An arginine projecting from a helix, within reach of a cluster of acidic binder residues, was the most distinctive residue of the binding site on the transcription factor Pcc1 from leotiomyceta. The site also took in the largely nonpolar face of that helix and the edge of a neighboring strand.

Target sequence: MAATQPSATEFPCTLTISLPLPSHRLASSALRALEVDAELSPHVRRSFALKNPSPEDQDKGGDEGKTVLETTYKATTNRMLRVAVNGFMESLGVVLGVMEELDVNVLKESNE

Starting minibinder, 64 residues: DEREALREMVEAFRRFMRAGPSDPEAVEAFYEKVMPIKFEGVNPDDDPDARELYRELGLLPPAQ

Modelled complex:
Amino acid sequence: MAATQPSATEFPCTLTISLPLPSHRLASSALRALEVDAELSPHVRRSFALKNPSPEDQDKGGDEGKTVLETTYKATTNRMLRVAVNGFMESLGVVLGVMEELDVNVLKESNE
Amino acid sequence: DEREALREMVEAFRRFMRAGPSDPEAVEAFYEKVMPIKFEGVNPDDDPDARELYRELGLLPPAQ
Repeated sequence: MAATQPSATEFPCTLTISLPLPSHRLASSALRALEVDAELSPHVRRSFALKNPSPEDQDKGGDEGKTVLETTYKATTNRMLRVAVNGFMESLGVVLGVMEELDVNVLKESNE
Repeated sequence: DEREALREMVEAFRRFMRAGPSDPEAVEAFYEKVMPIKFEGVNPDDDPDARELYRELGLLPPAQ
């Protein structure tokens, strides 16, 4: 029963979503909002990363270019992956909508 | 600009979630403006759940 450490074959179904956002500020905000979702089932693993749009720029130290929110799901089966991705899509829709509403309001308040 | 880009993303995303693969223009806008997706270990030819995932994401034609 007690397994040694998990292997890559334990979660063979992998999907990586690269969401290019208009700025690092928005990408970071989306990451923070999505991180607060409830934990996934034991059949699914999720990770987030902020990436530069160009692979060549990944080695640069500045965060301002990290505008892509990369989300990786790893699941034990395609069924579990499908469930996880559908949930992610719903959460993302909520997060993007909130960011749009708040960003518009901030711009109106700062308009001088 | 950033505000316009975000608005376009949200519209494309909401259109895709509402219509999905039934609206080819929504699918095109979604992948142009929102996100590319990369798969490993997910083959739509071998598994009905993989096939439905591809279809739900607009990567296969709608079911007949």

All structures were computed, and each outcome reflects a prediction about the interface rather than a measured affinity.

In the starting model, the binder's third helix lay against that arginine, R82. Its first helix covered target residues including P22, M89, L92 and L96, and its strand paired with the target backbone at T14, T16 and S18. Each design introduced one substitution into the parent, meaning the best binder up to that point.

## Design 1: position 53

L to A at position 53 gave a poorer predicted binder and was discarded. The leucine, in the third helix, had rested against target L81, R82 and V85, whereas alanine reached only R82. Binder L57 gained contact with R82, but several distant interactions disappeared, including the salt bridge from binder E2 to target R25. A methyl group was probably too small to cover this nonpolar patch.

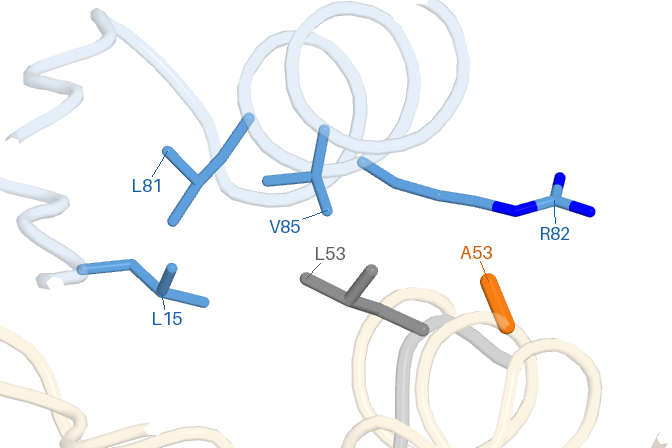
L to A at position 53, with the old side chain in gray, the new one in orange, and target L15, L81, R82 and V85 in blue. Dashes in these pictures mark polar contacts in a single prediction; the text counts only contacts that most of the models share.

## Design 2: position 47

With D to S at position 47, predicted binding was unchanged, and the parent was kept. The aspartate, in the loop before the third helix, had leaned on target N78 and hydrogen bonded to it. Serine only grazed N78, which suggested that the original interaction contributed little net benefit.

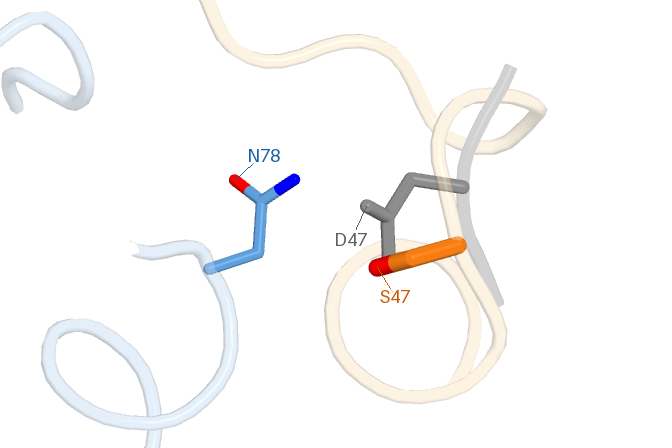
D to S at position 47, beside target N78.

## Design 3: position 13

F to Y at position 13 was computed to be neutral and was not adopted. Both rings extended from the first helix onto target L92, G93 and L96. Tyrosine added hydrogen bonding to the backbone of target M89 and G93, while binder L6, M35 and I37 lost nonpolar contacts. The polar gain and the packing losses may have offset each other.

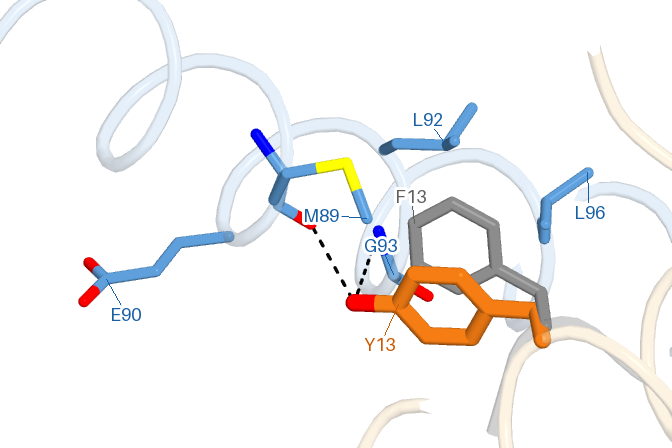
F to Y at position 13, with target M89, E90, L92, G93 and L96.

## Design 4: position 14

Computed binding held steady after R to A at position 14, so the arginine stayed. This first-helix side chain had only brushed target G97 and E100, and alanine made no lasting contact. There was apparently little to lose by shortening it in this parent.

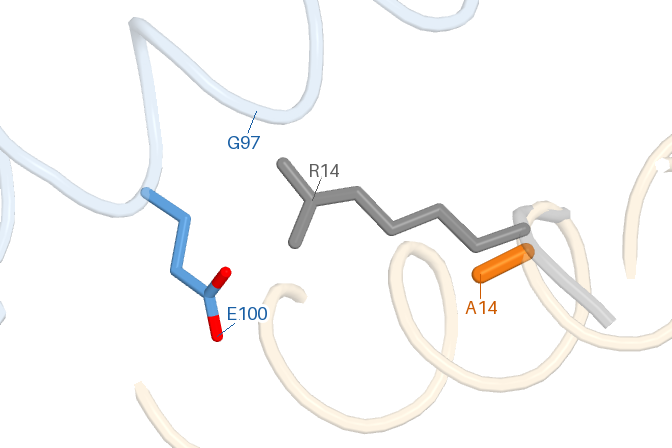
R to A at position 14, near target G97 and E100.

## Design 5: position 42

V to I at position 42 produced a comparable predicted binder, which was set aside. In the loop after the binder's strand, valine had touched target C13; isoleucine met target L81 instead, and the salt bridge from binder E2 to target R25 was lost. The extra carbon seemed to exchange nonpolar contacts of similar value.

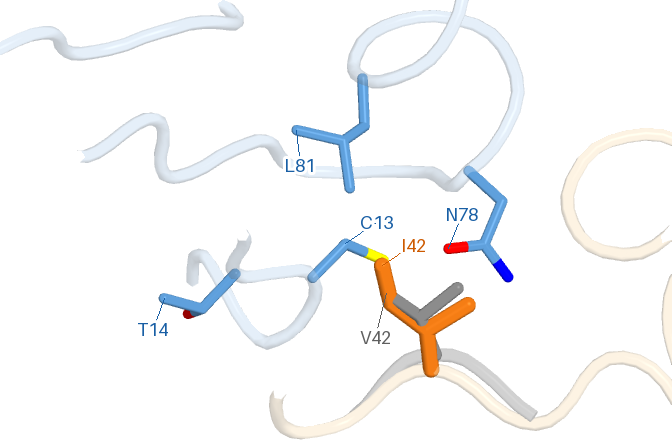
V to I at position 42, with target C13, T14, N78 and L81.

## Design 6: position 5

A to L at position 5 left predicted binding where it was, and alanine was retained. Either residue lay against P22, in a target loop alongside the binder's first helix. Leucine found no additional partner, which probably explained why its larger nonpolar surface brought no advantage.

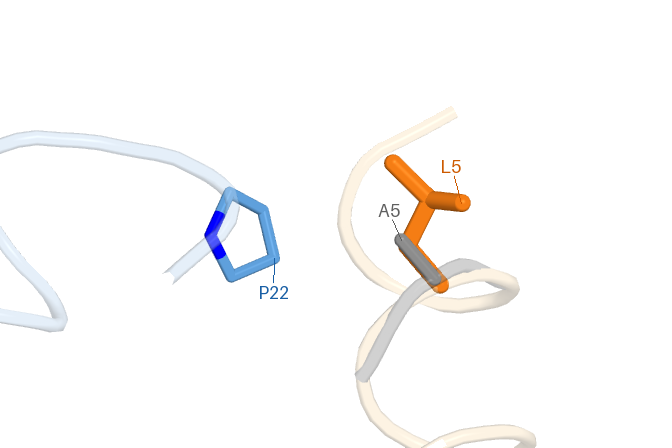
A to L at position 5, beside target P22.

## Design 7: position 35

M to V at position 35 improved predicted binding, and this design became the parent. Methionine, just ahead of the binder's strand, had reached target I17, L19, M89 and L92. Valine instead sat against target S18 and P20 and formed a backbone hydrogen bond with S18, while binder P36 lost its own bond to that residue.

The contacts of the first helix also shifted: binder R3, M9 and V10 picked up target V104, L96 and G97, respectively, and M9 left target P22. A β-branched residue favors an extended backbone and may have suited the strand edge, while removing the long methionine may have let the helix settle differently.

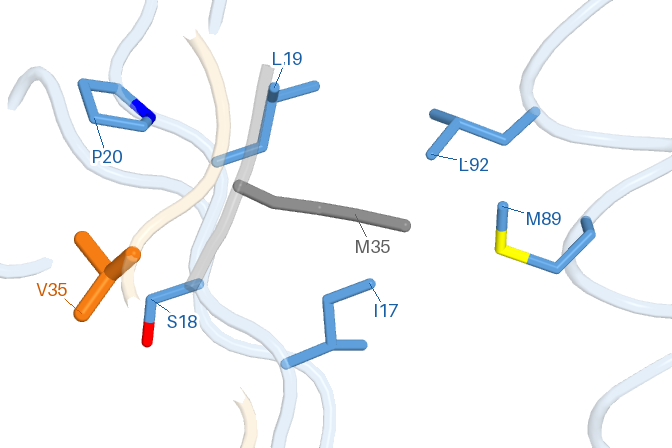
M to V at position 35, with target I17, S18, L19, P20, M89 and L92.

## Design 8: position 52

In the parent now carrying V35, E to A at position 52 made no appreciable difference to computed binding and was not kept. The third-helix glutamate had touched target R82 without a steady salt bridge, and alanine preserved the contact, so the charge appeared dispensable. Elsewhere, binder R3 lost contact with target V104.

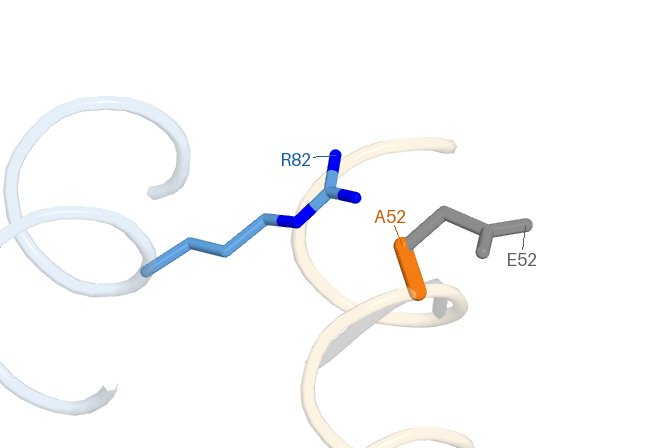
E to A at position 52, beside target R82.

## Design 9: position 39

F to P at position 39 was computed to be unfavorable, and phenylalanine remained. Its ring had extended from the binder's strand onto target L15. Proline made only glancing contact with target T14 and L15, and binder V34 parted from target I17. Besides offering less nonpolar surface, proline lacks an amide hydrogen and restricts the backbone, so it may have distorted the middle of the paired strand.

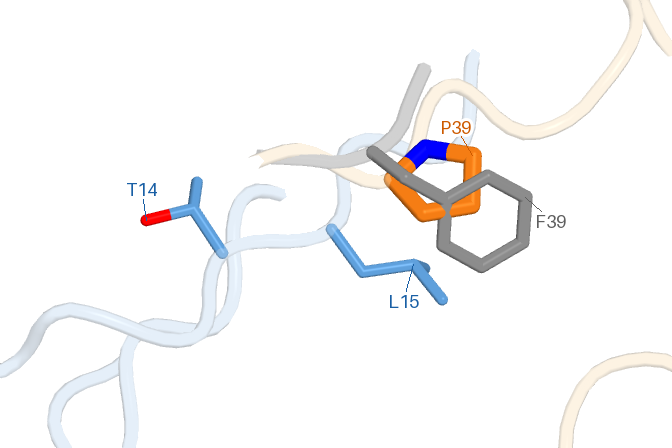
F to P at position 39, with target T14 and L15.

## Design 10: position 56

Predicted binding was unaffected by E to D at position 56, and the parent stood. Both acids, on the third helix, formed a salt bridge with target R82 and a hydrogen bond with target N86, although binder D49 lost its bridge to R82. The shorter side chain evidently still brought a carboxylate within reach of the same partners.

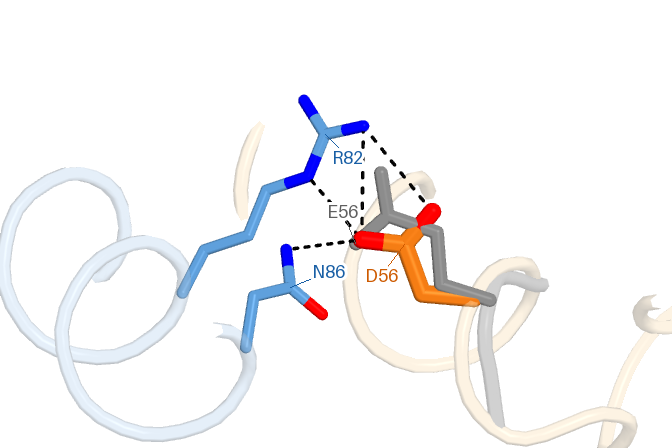
E to D at position 56, with target R82 and N86.

## Design 11: position 35

V to I at position 35 yielded an equivalent predicted binder, so valine was kept. Isoleucine reproduced the backbone hydrogen bond with target S18 and the contacts with S18 and P20, consistent with either β-branched residue suiting this spot. Binder R3 lost target V104, and binder R7 its salt bridge with target E100, at no evident cost.

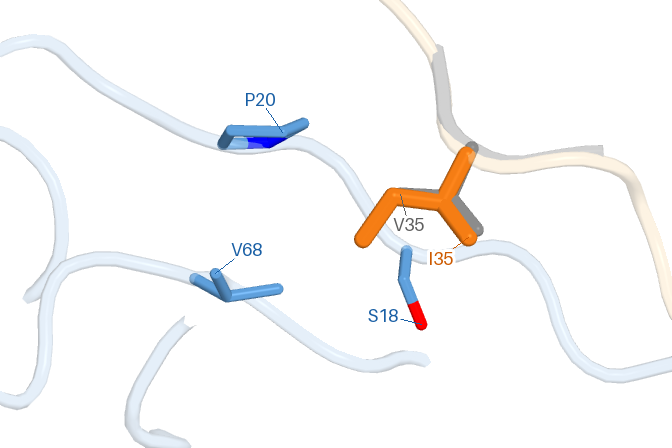
V to I at position 35, with target S18, P20 and V68.

## Design 12: position 2

After E to D at position 2, computed binding stayed level, and the substitution was dropped. Glutamate, at the start of the first helix, had formed a salt bridge with target R25 and touched L26, but also lay near the negative charge of target D103. Aspartate contacted target P22 instead, and the bridge from binder R7 to target E100 disappeared. Lost attraction may have been balanced by relief from repulsion.

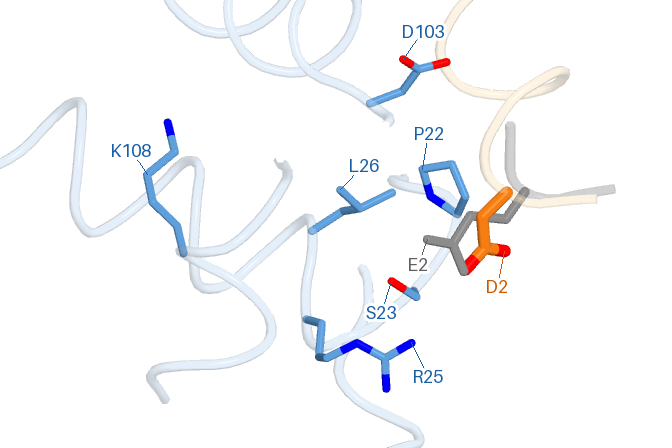
E to D at position 2, with target P22, S23, R25, L26, D103 and K108.

## Design 13: position 4

E to D at position 4 did not alter predicted binding and was not carried forward. Neither acid engaged the target steadily from this first-helix position, so little effect was to be expected. The distant salt bridge between binder D49 and target R79 was lost without apparent consequence.

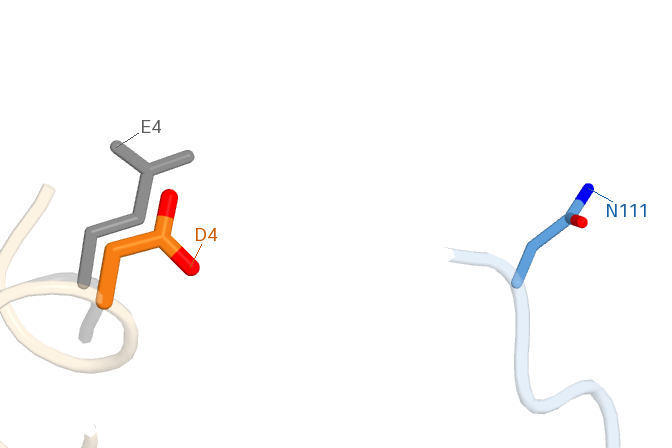
E to D at position 4, shown with target N111.

## Design 14: position 5

A to E at position 5 was neutral for computed binding, and the parent was retained. Glutamate lay against target P22, as alanine and leucine had, while binder R7 lost its salt bridge with target E100. Since small, bulky and charged residues all served, this contact probably required only the atoms nearest the backbone.

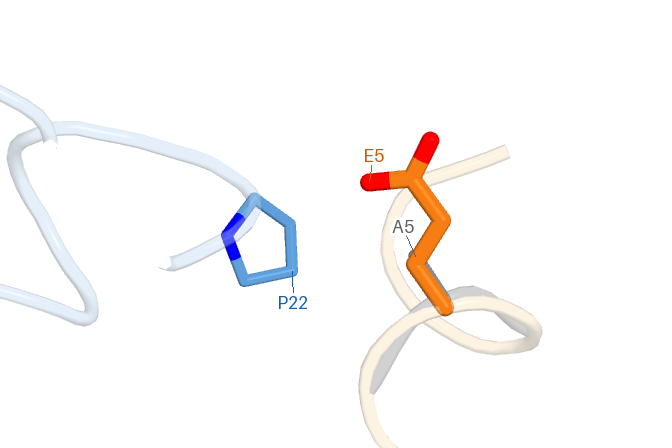
A to E at position 5, beside target P22.

## Design 15: position 34

Predicted binding was weaker with V to H at position 34, which was rejected. Valine, at the end of the second helix, had contacted target I17, whereas histidine merely skimmed target S18 and P20. Binder V35 lost its backbone hydrogen bond with S18, and binder M9 its contact with target L96. The larger, more polar ring probably fitted poorly beside I17 and disturbed the adjoining strand pairing.

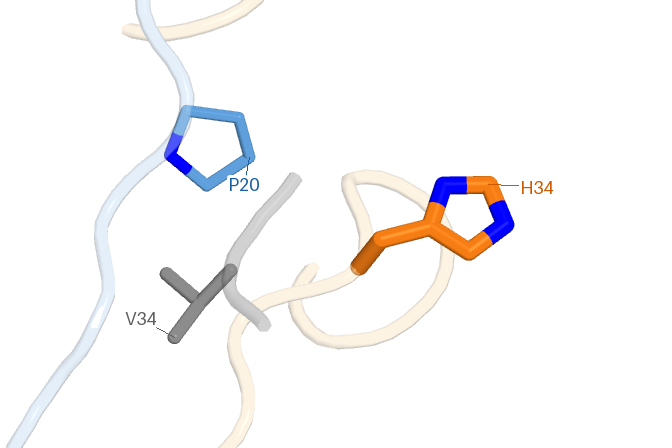
V to H at position 34, near target P20, with the old binder superimposed on the new pose.

## Design 16: position 41

With G to Q at position 41, computed binding went down, so glycine was kept. Located just after the binder's strand, it had made only faint contact with target P12, C13 and N78. Glutamine reached target L81, but binder V35 lost its backbone bond to target S18, and binder V34 and R3 separated from target I17 and V104, respectively. The loop may have needed glycine's small size or flexibility to keep the binder seated.

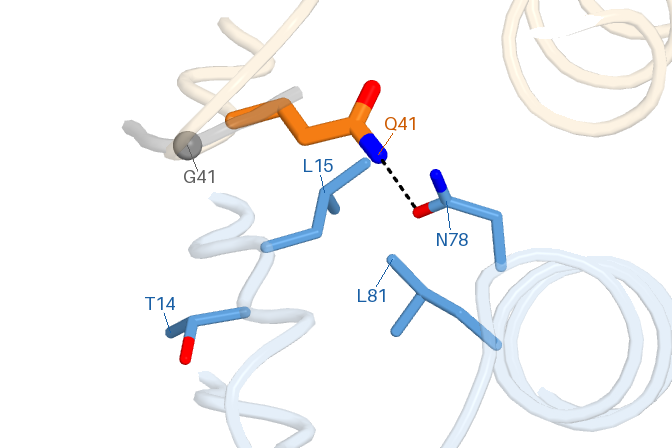
G to Q at position 41, with target T14, L15, N78 and L81 and the old binder overlaid on the new pose.

## Design 17: position 13

F to K at position 13 reduced predicted binding and was discarded. In this parent, the ring had nestled among target L19, L92 and L96. Lysine ran along target M89, L92 and G93 and hydrogen bonded to the M89 backbone, but no longer met L19 or L96. Tyrosine had bonded to the same backbone without penalty in the earlier parent, so the likely causes were the missing ring and a charge placed in nonpolar surroundings.

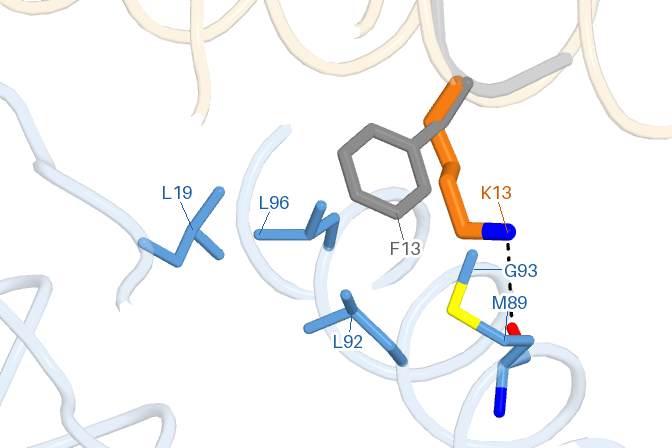
F to K at position 13, with target L19, M89, L92, G93 and L96.

## Design 18: position 36

P to T at position 36 gave a better predicted binder, which replaced the parent. Proline, at the start of the binder's strand, had made no steady target contact in the V35 background. Threonine formed a backbone hydrogen bond with target S18, and binder V35 gained contact with target I17. Its amide hydrogen and preference for extended conformations plausibly improved strand pairing, enough to outweigh the interactions that binder R3, R7 and M9 lost with target V104, E100 and L96.

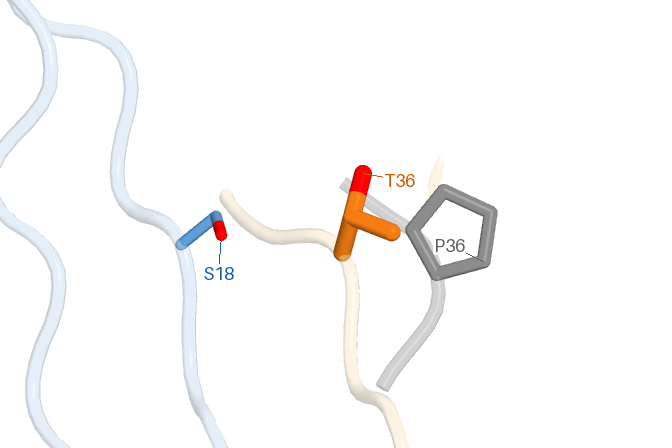
P to T at position 36, beside target S18.

## The resulting interface

The best design overall was design 18, which combined M to V at position 35 with P to T at position 36. It was a far better predicted binder than the starting sequence, and its interface was modelled with confidence.

Final sequence: DEREALREMVEAFRRFMRAGPSDPEAVEAFYEKVVTIKFEGVNPDDDPDARELYRELGLLPPAQ

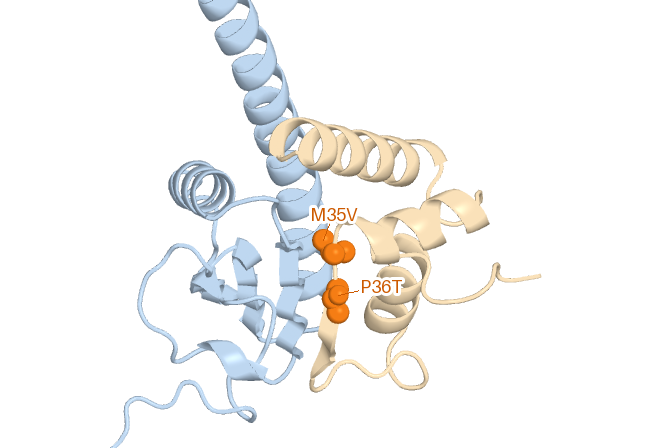
The whole final complex, with the target in pale blue, the binder in pale orange, and the substituted side chains V35 and T36 as orange spheres.

The predictions favored a binder strand paired with target T14, T16 and S18 through the backbone of binder positions 40, 38 and 36. At its entrance they preferred β-branched residues: valine or isoleucine at position 35 and threonine at 36. Around the strand they favored nonpolar side chains, namely an aromatic ring at binder position 13 against target L92 and L96, valine at 34, phenylalanine at 39 against target L15, and leucine at 53 against target L81 and V85.

Acidic residues complemented target R82, with either glutamate or aspartate serving at binder position 56, and the substitutions tried at positions 2, 4, 5, 14, 42, 47 and 52 mattered little. The predictions argued against lysine at binder position 13, histidine at 34, proline at 36 or 39, glutamine in place of glycine at 41, and shortening the leucine at 53 to alanine.